# Designing a minibinder against an Lrp/AsnC family regulator

An aspartate on one of the target's helices stands out at this site, a negative charge among hydrophobic side chains, close to a strand that can pair with a binder's backbone. The target is an Lrp/AsnC family transcriptional regulator from the DPANN group, possibly just one domain of it.

Target sequence: MEQNIDEKDRKILKVLEDHGEYTTRQIHKKTLIPPTTIHNRIRRMKKGDIIRKFTVELDDSKVGRGFSAYVLISANLQALKQKKKTQYDLAKEIRRMYFIERVDVVSGGTDLVAIVRVKDVEEFDKILLGKLQLLEGIEKTQSLIVIHKTQ

Starting minibinder: QPYTAAQVDHIKRVLERRARRNPAVEPDVIDLDPDGDSPILIYTANLDKSDPAAVARWKAAVAQ

Every structure and binding outcome here comes from computation, not measurement.

That aspartate, Asp125, meets Arg18 of the binder's first helix and Tyr43 of its second strand. The strand runs alongside target residues Glu139 to Leu144. Replacements are always in the binder, and residues numbered above 64 always belong to the target. Each round alters the reference, the best design up to that point.

## The paired strand and its flanks

Problem 1. Identify the predicted impact of Ile42Lys + Ala45Val on binding strength.

Solution. Predicted binding strength decreases. In the reference, Ile42 rests against Leu144 and Ala45 pairs through its backbone with Thr141. The variant has no reliable modelled pose. A charge beside leucine or a bulkier side chain on the paired strand could be responsible.

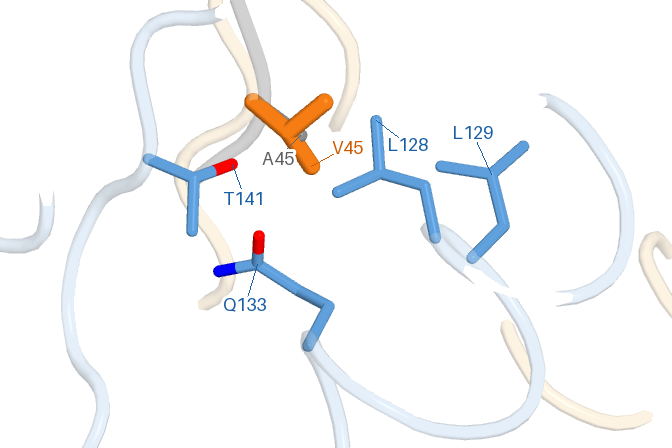
Ala45Val near Leu128, Leu129, Gln133 and Thr141, with the old side chain gray, the new one orange and target residues blue. In every panel, a dashed line is a polar contact in that particular model; the description keeps to bonds found in a majority of the models.

Problem 2. How does Pro2Ala + Val25Pro change predicted affinity?

Solution. It probably lowers it. Both positions lie in binder loops, where Pro2 contacts His148 and Val25 contacts Leu129. Alanine offers less surface and proline restricts the backbone, but the variant's placement is too uncertain to show which matters.

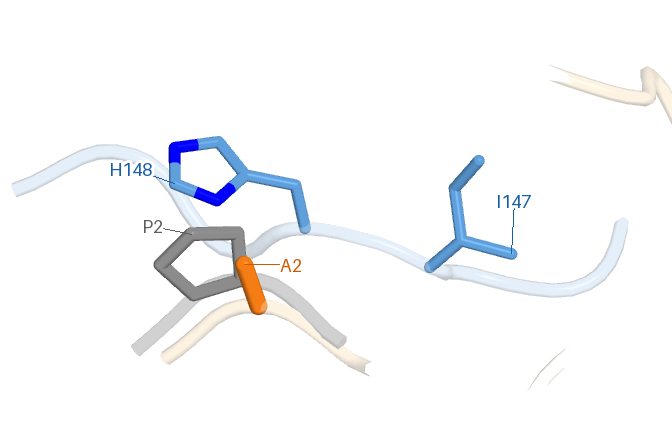
Pro2Ala beside the target's Ile147 and His148.

Problem 3. Characterise the computed binding outcome of Leu15Gln + Tyr43Phe + Leu47Ile.

Solution. Computed binding is severely impaired, and no trustworthy pose emerges. Glutamine puts a polar group where helix residue Leu15 meets Val121. Phenylalanine lacks the hydroxyl that Tyr43 offers Asp125, and isoleucine adds branching where Leu47 pairs with Glu139. Any of these could contribute.

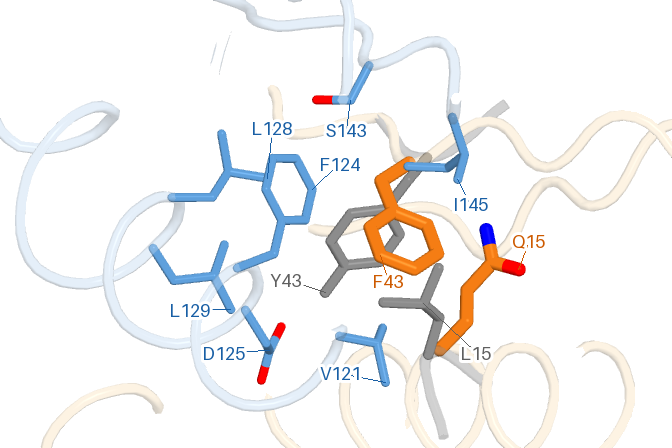
Tyr43Phe and Leu15Gln, with target residues including Val121, Asp125 and Leu128.

Problem 4. Tag the Pro27Thr variant's predicted binding as better, worse or a tie.

Solution. Better, by prediction, so Thr27 enters the reference. Pro27, on the binder's first strand, lies against Leu129, whereas threonine makes no consistent target contact in this model. The contacts do not explain the gain, though threonine generally suits a strand better than proline does.

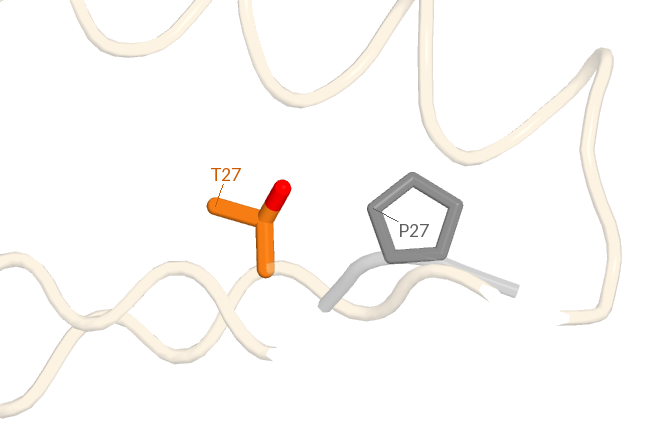
Pro27Thr, with the old binder laid onto the new pose and no target residue near enough to draw.

Problem 5. What is the net effect on modelled binding when the reference takes Thr44Phe?

Solution. A net loss in modelled binding. On the paired strand, Thr44 only grazes Thr141 and Gln142, while phenylalanine presses against Gln142. The extra contact brings no benefit, perhaps because this polar neighbour offers an aromatic ring little hydrophobic surface.

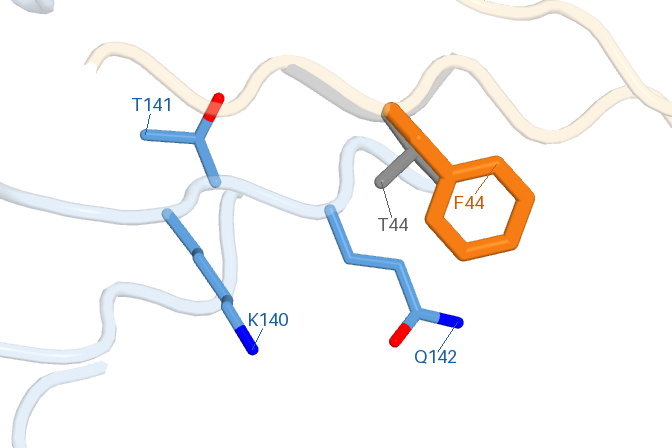
Thr44Phe opposite the target's Lys140, Thr141 and Gln142.

## Around Asp125 and the neighbouring strand

Problem 6. Identify the expected impact of Arg18Asn + Leu41Phe + Ala45Tyr on binding strength.

Solution. Expected binding strength decreases. Asn18 hydrogen-bonds to Asp125 but gives up arginine's salt bridge and its contact with Leu129. Phe41 settles against Ile145. Tyr45 keeps the backbone pairing, hydrogen-bonds to Asp125 and reaches Leu128, Leu129 and Gln133. Elsewhere, binder His10 loses its hydrogen bond to Glu122. The lost charge pair or the bulk at 45 may outweigh the new contacts.

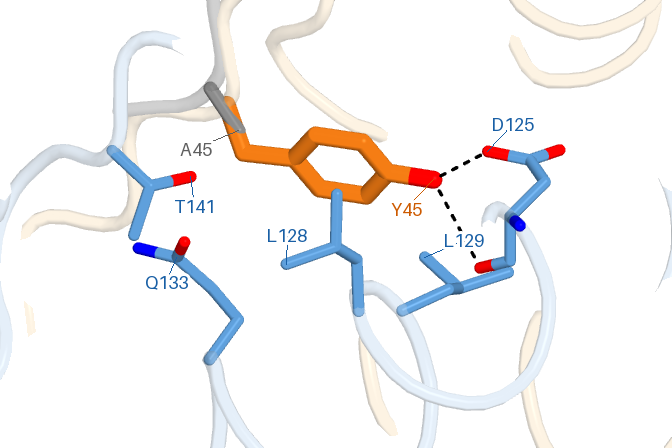
Ala45Tyr among the target's Asp125, Leu128, Leu129, Gln133 and Thr141.

Problem 7. How does Arg18Lys + Ile42Leu + Leu47Asp change predicted affinity?

Solution. It probably lowers it sharply, and the binder cannot be placed with confidence. Lysine keeps the charge that faces Asp125, and leucine keeps a hydrophobic group for Leu144. Aspartate is the most drastic replacement, bringing a negative charge to a position paired with Glu139, but its effect is not isolated.

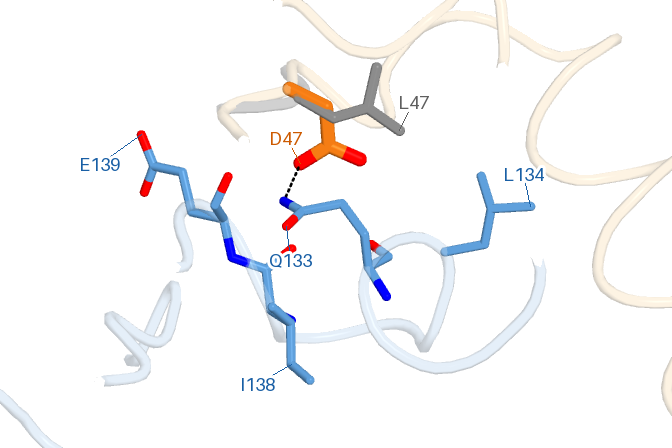
Leu47Asp near the target's Gln133, Leu134, Ile138 and Glu139.

Problem 8. Characterise the computed binding outcome of Leu41Thr.

Solution. Computed binding is impaired. Both side chains merely brush Ser143, Leu144 and Ile145, so the contacts leave the loss unexplained. A smaller, more polar residue may cover Ile145 less well.

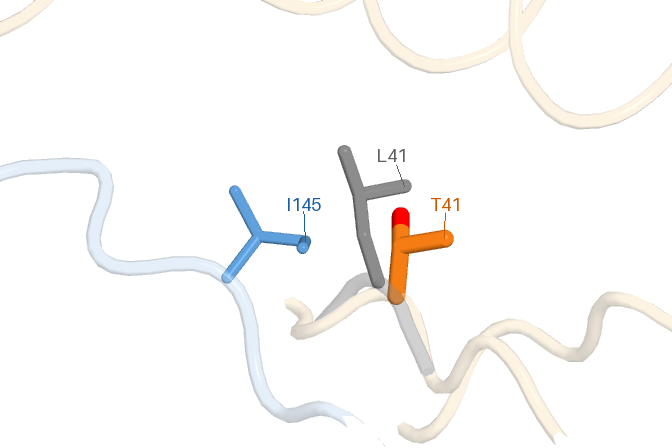
Leu41Thr beside the target's Ile145.

Problem 9. Tag the predicted binding of Pro2Asn + Tyr43Ser + Leu47Tyr as better, worse or a tie.

Solution. Far worse, by prediction, with no dependable pose. Serine is probably too short to reproduce Tyr43's hydrogen bond to Asp125 or its packing against Leu128. The simultaneous changes beside His148 and Glu139 could also be costly.

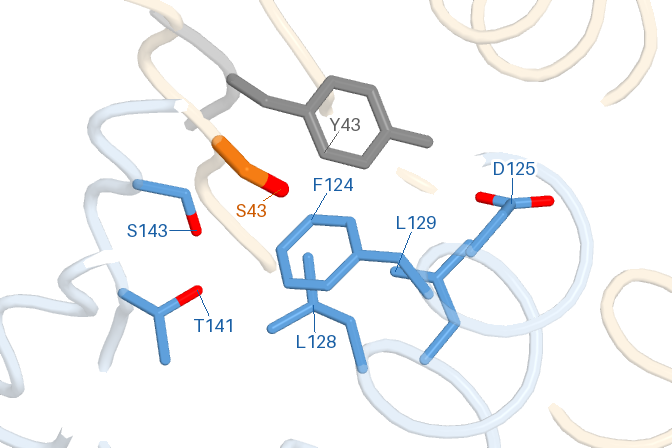
Tyr43Ser, with target residues including Asp125, Leu128 and Ser143.

Problem 10. What is the net effect on modelled binding when the reference takes Tyr43His + Leu47Val?

Solution. A large net loss in modelled binding. His43 still touches Leu128 and pairs with Ser143, but both the hydrogen bond and the packing with Asp125 disappear. Val47 stays paired with Glu139 and adds contact with Gln133. Losing tyrosine's reach is a plausible cause, although every variant at 43 so far also changes 47.

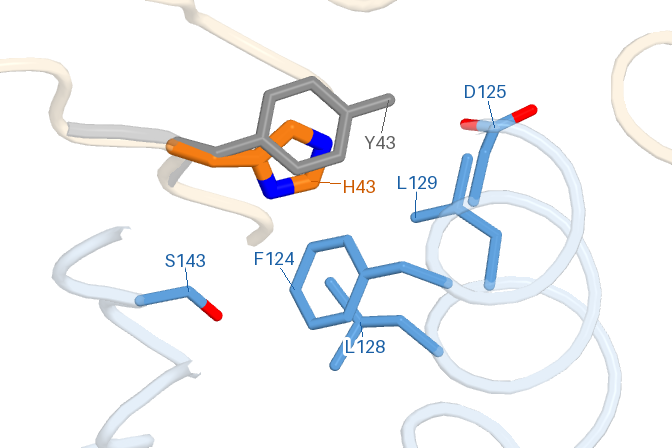
Tyr43His near the target's Phe124, Asp125, Leu128, Leu129 and Ser143.

## The binder's N-terminus, strand and following loop

Problem 11. Identify the predicted impact of Gln1Gly + Ala45Glu on binding strength.

Solution. Predicted binding strength decreases greatly, leaving the pose unresolved. Gln1 has only glancing contact with Ile147 and His148. Glutamate at 45 is the likelier cause, since it would bring both bulk and charge toward Leu128 and Leu129.

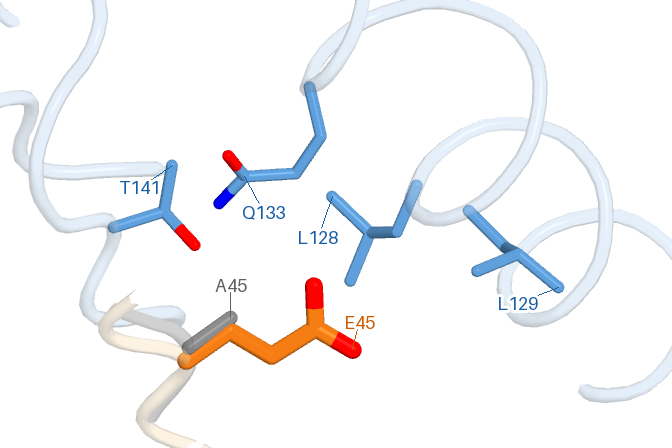
Ala45Glu near the target's Leu128, Leu129, Gln133 and Thr141.

Problem 12. How does Tyr3Arg + Ala45Ile + Lys49Arg change predicted affinity?

Solution. It probably lowers it a great deal, and no convincing pose results. In the reference, Tyr3 hydrogen-bonds to the Gly66 backbone and both pairs and packs with Ile147. Loop residue Lys49 bonds to the backbones of Gln133, Leu135 and Ile138. Arginine could disturb either anchor, while isoleucine enlarges position 45.

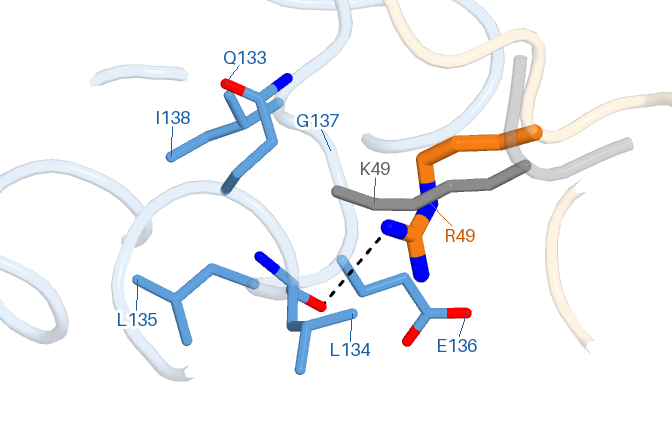
Lys49Arg beside the target stretch from Gln133 to Ile138.

Problem 13. Characterise the computed binding outcome of Ile42Asn.

Solution. Computed binding is impaired. Asparagine trades packing against Leu144 for a hydrogen bond to Gln142, and Lys49 gains one to the Leu134 backbone. The hydrophobic contact appears to be worth more than these polar ones.

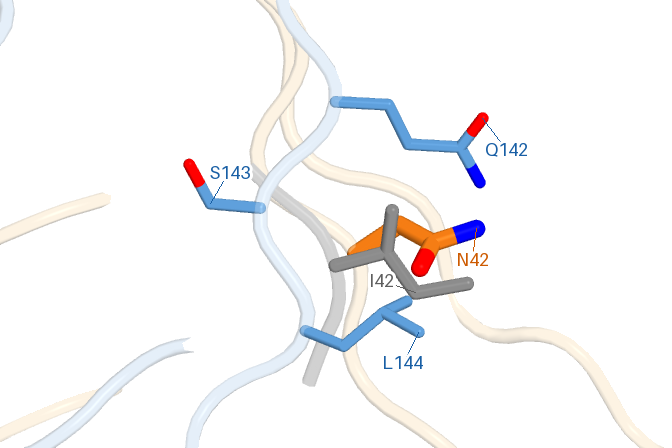
Ile42Asn opposite the target's Gln142, Ser143 and Leu144.

Problem 14. Tag the Ala45Leu variant's predicted binding as better, worse or a tie.

Solution. Worse, by prediction. Leucine preserves the pairing with Thr141 and adds contacts with Leu128, Leu129 and Gln133. Because it comes alone, it shows that even a hydrophobic enlargement can cost here. Limited room would also fit the losses in variants carrying valine, tyrosine, glutamate or isoleucine.

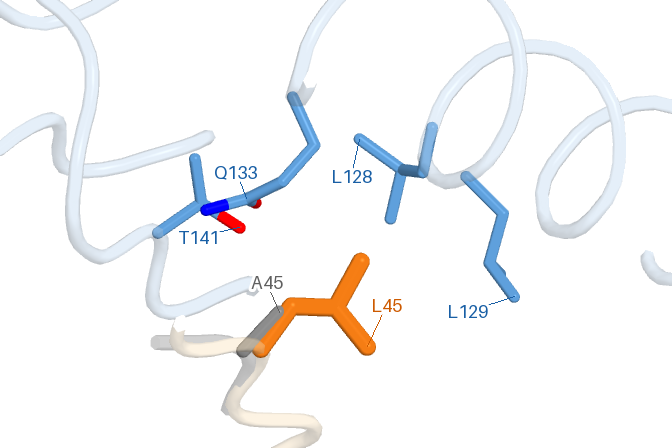
Ala45Leu among the target's Leu128, Leu129, Gln133 and Thr141.

Problem 15. What is the net effect on modelled binding when the reference takes Pro2Arg + Asn46Arg?

Solution. A net gain in modelled binding, and both replacements are carried forward. Arg2 keeps the contact with His148. Where Asn46 only skims the target, Arg46 forms a salt bridge with Glu139. Binder Tyr3 also gains contact with Phe67, while His10 loses its bond to Glu122. The new charge pair is an appealing explanation, but neither arginine is tested alone.

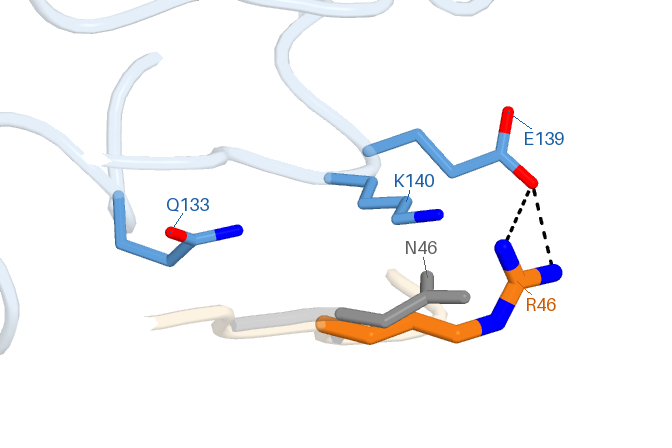
Asn46Arg near the target's Gln133, Glu139 and Lys140.

Problem 16. Identify the expected impact of Gln1Gly + Lys49His on binding strength.

Solution. Expected binding strength is essentially unaffected, so the reference stays. Gln1, which now bonds to the Gly66 backbone, gives way to a glycine whose backbone bonds to His148. His49 retains lysine's backbone partners and its contact with Leu134, and also touches Glu136. Preserving that network may explain the tie. Tolerance of Gly1 here further points to Glu45 as the trouble in round 11.

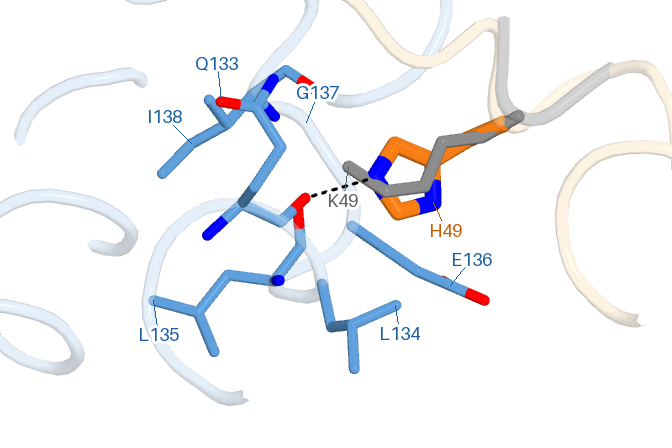
Lys49His beside the target stretch from Gln133 to Ile138.

## The binder's first helix and its surroundings

Problem 17. How does Gln1Arg + His10Arg + Leu41Phe change predicted affinity?

Solution. It probably raises it, and all three join the reference. Arg1 exchanges the Gly66 bond for a backbone bond to His148. His10 scarcely reaches Glu122, and Arg10 has no lasting target contact. Phe41 lies against Ile145, which leucine only brushes. Binder Val14 and Arg18 lose contact with Glu122 and Leu129, respectively. Better coverage of Ile145 may help, but Phe41 also appears in the losing round 6 and is never isolated.

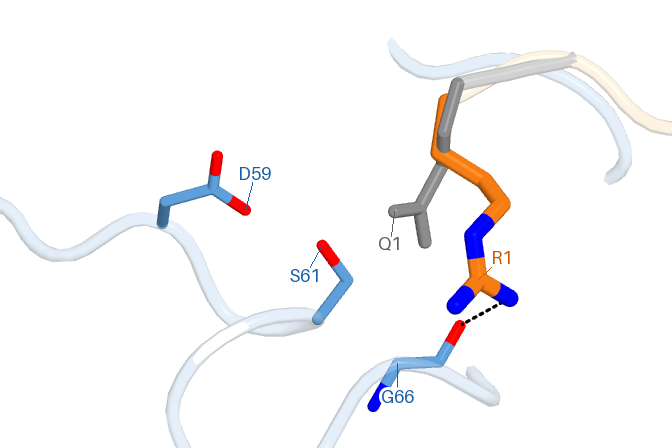
Gln1Arg near the target's Asp59, Ser61 and Gly66.

Problem 18. Characterise the computed binding outcome of Ile11Phe.

Solution. Computed binding is severely impaired. Phenylalanine keeps isoleucine's contacts with Phe67 and Val121 and adds Ile145. Binder Arg10 gains a salt bridge with Glu122, and Thr44 meets Lys140 and Gln142. However, Thr27 loses the Leu129 contact it has in the current reference, and binder Val62 leaves Gly130. These scattered changes suggest that the larger ring shifts how the binder sits.

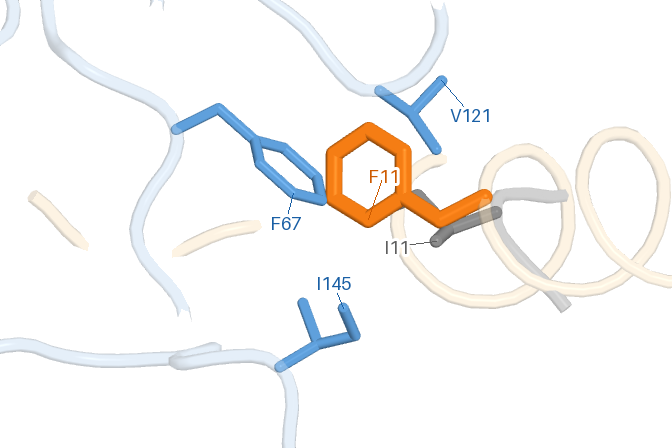
Ile11Phe among the target's Phe67, Val121 and Ile145.

Problem 19. Tag the predicted binding of Leu15Arg + Ala45Glu + Lys49Leu as better, worse or a tie.

Solution. Far worse, by prediction, and the binder finds no credible placement. Arginine puts a charge where Leu15 lies against Val121 and Asp125, and glutamate again enlarges position 45. Leucine's side chain cannot supply Lys49's hydrogen bonds. The three effects cannot be separated.

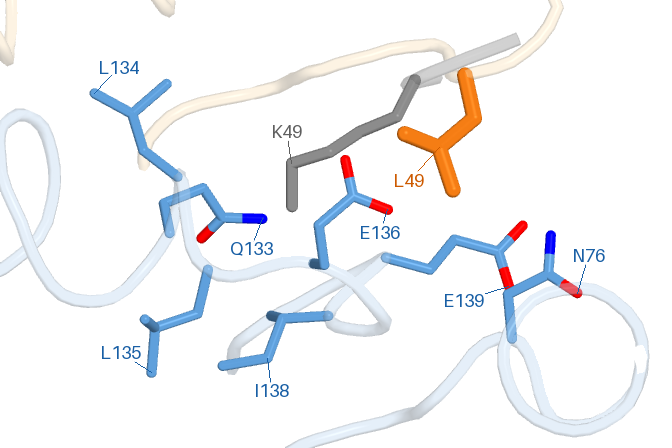
Lys49Leu laid onto the earlier design's pose, with target residues including Gln133, Leu135 and Ile138.

## What this target wants from a binder

The best design overall is the reference from round 17, carrying Gln1Arg + Pro2Arg + His10Arg + Pro27Thr + Leu41Phe + Asn46Arg. It is predicted to bind far better than the start, with a confidently modelled interface.

Final sequence: RRYTAAQVDRIKRVLERRARRNPAVETDVIDLDPDGDSPIFIYTARLDKSDPAAVARWKAAVAQ

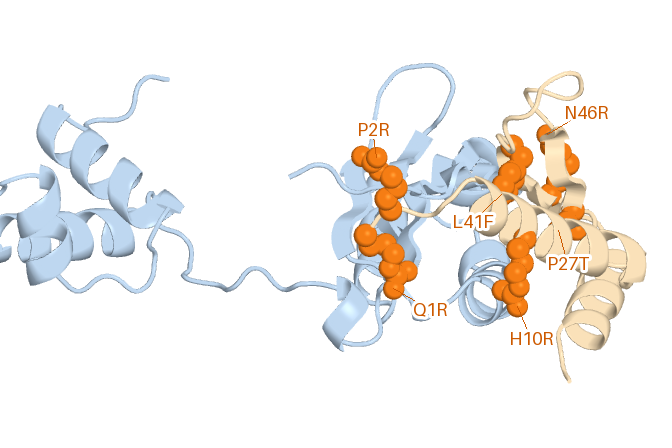
The final complex, with the target pale blue, the binder pale orange and side chains that differ from the start as orange spheres.

The predictions favor a strand whose positions 43, 45 and 47 pair with the target's Ser143, Thr141 and Glu139. Along it, they favor a sizeable hydrophobic residue at 41 for Ile145, isoleucine at 42 for Leu144, threonine over phenylalanine at 44, and small alanine at 45. Arg46 suits Glu139, despite the like charge of nearby Lys140. Tyr43 and Arg18 together engage Asp125, though the evidence for them, as for Leu47 and Arg46, comes from combined replacements.

Around the strand, the favored design has aliphatic Ile11, Val14 and Leu15 against Val121, Tyr3 anchored at Gly66 and Ile147, and threonine rather than proline at 27. Position 49 appears to need a hydrogen-bond donor that fits the target backbone from Gln133 to Ile138, with lysine or histidine both serving. Trp58, Lys59 and Val62 of the binder's second helix cover the patch around Leu129 and Leu134, but remain untested.

The predictions argue against extra bulk at 11, 44 and 45, and against the polar replacements tried at 41 and 42. On this target, an added contact is often a poor trade for a side chain that already fits.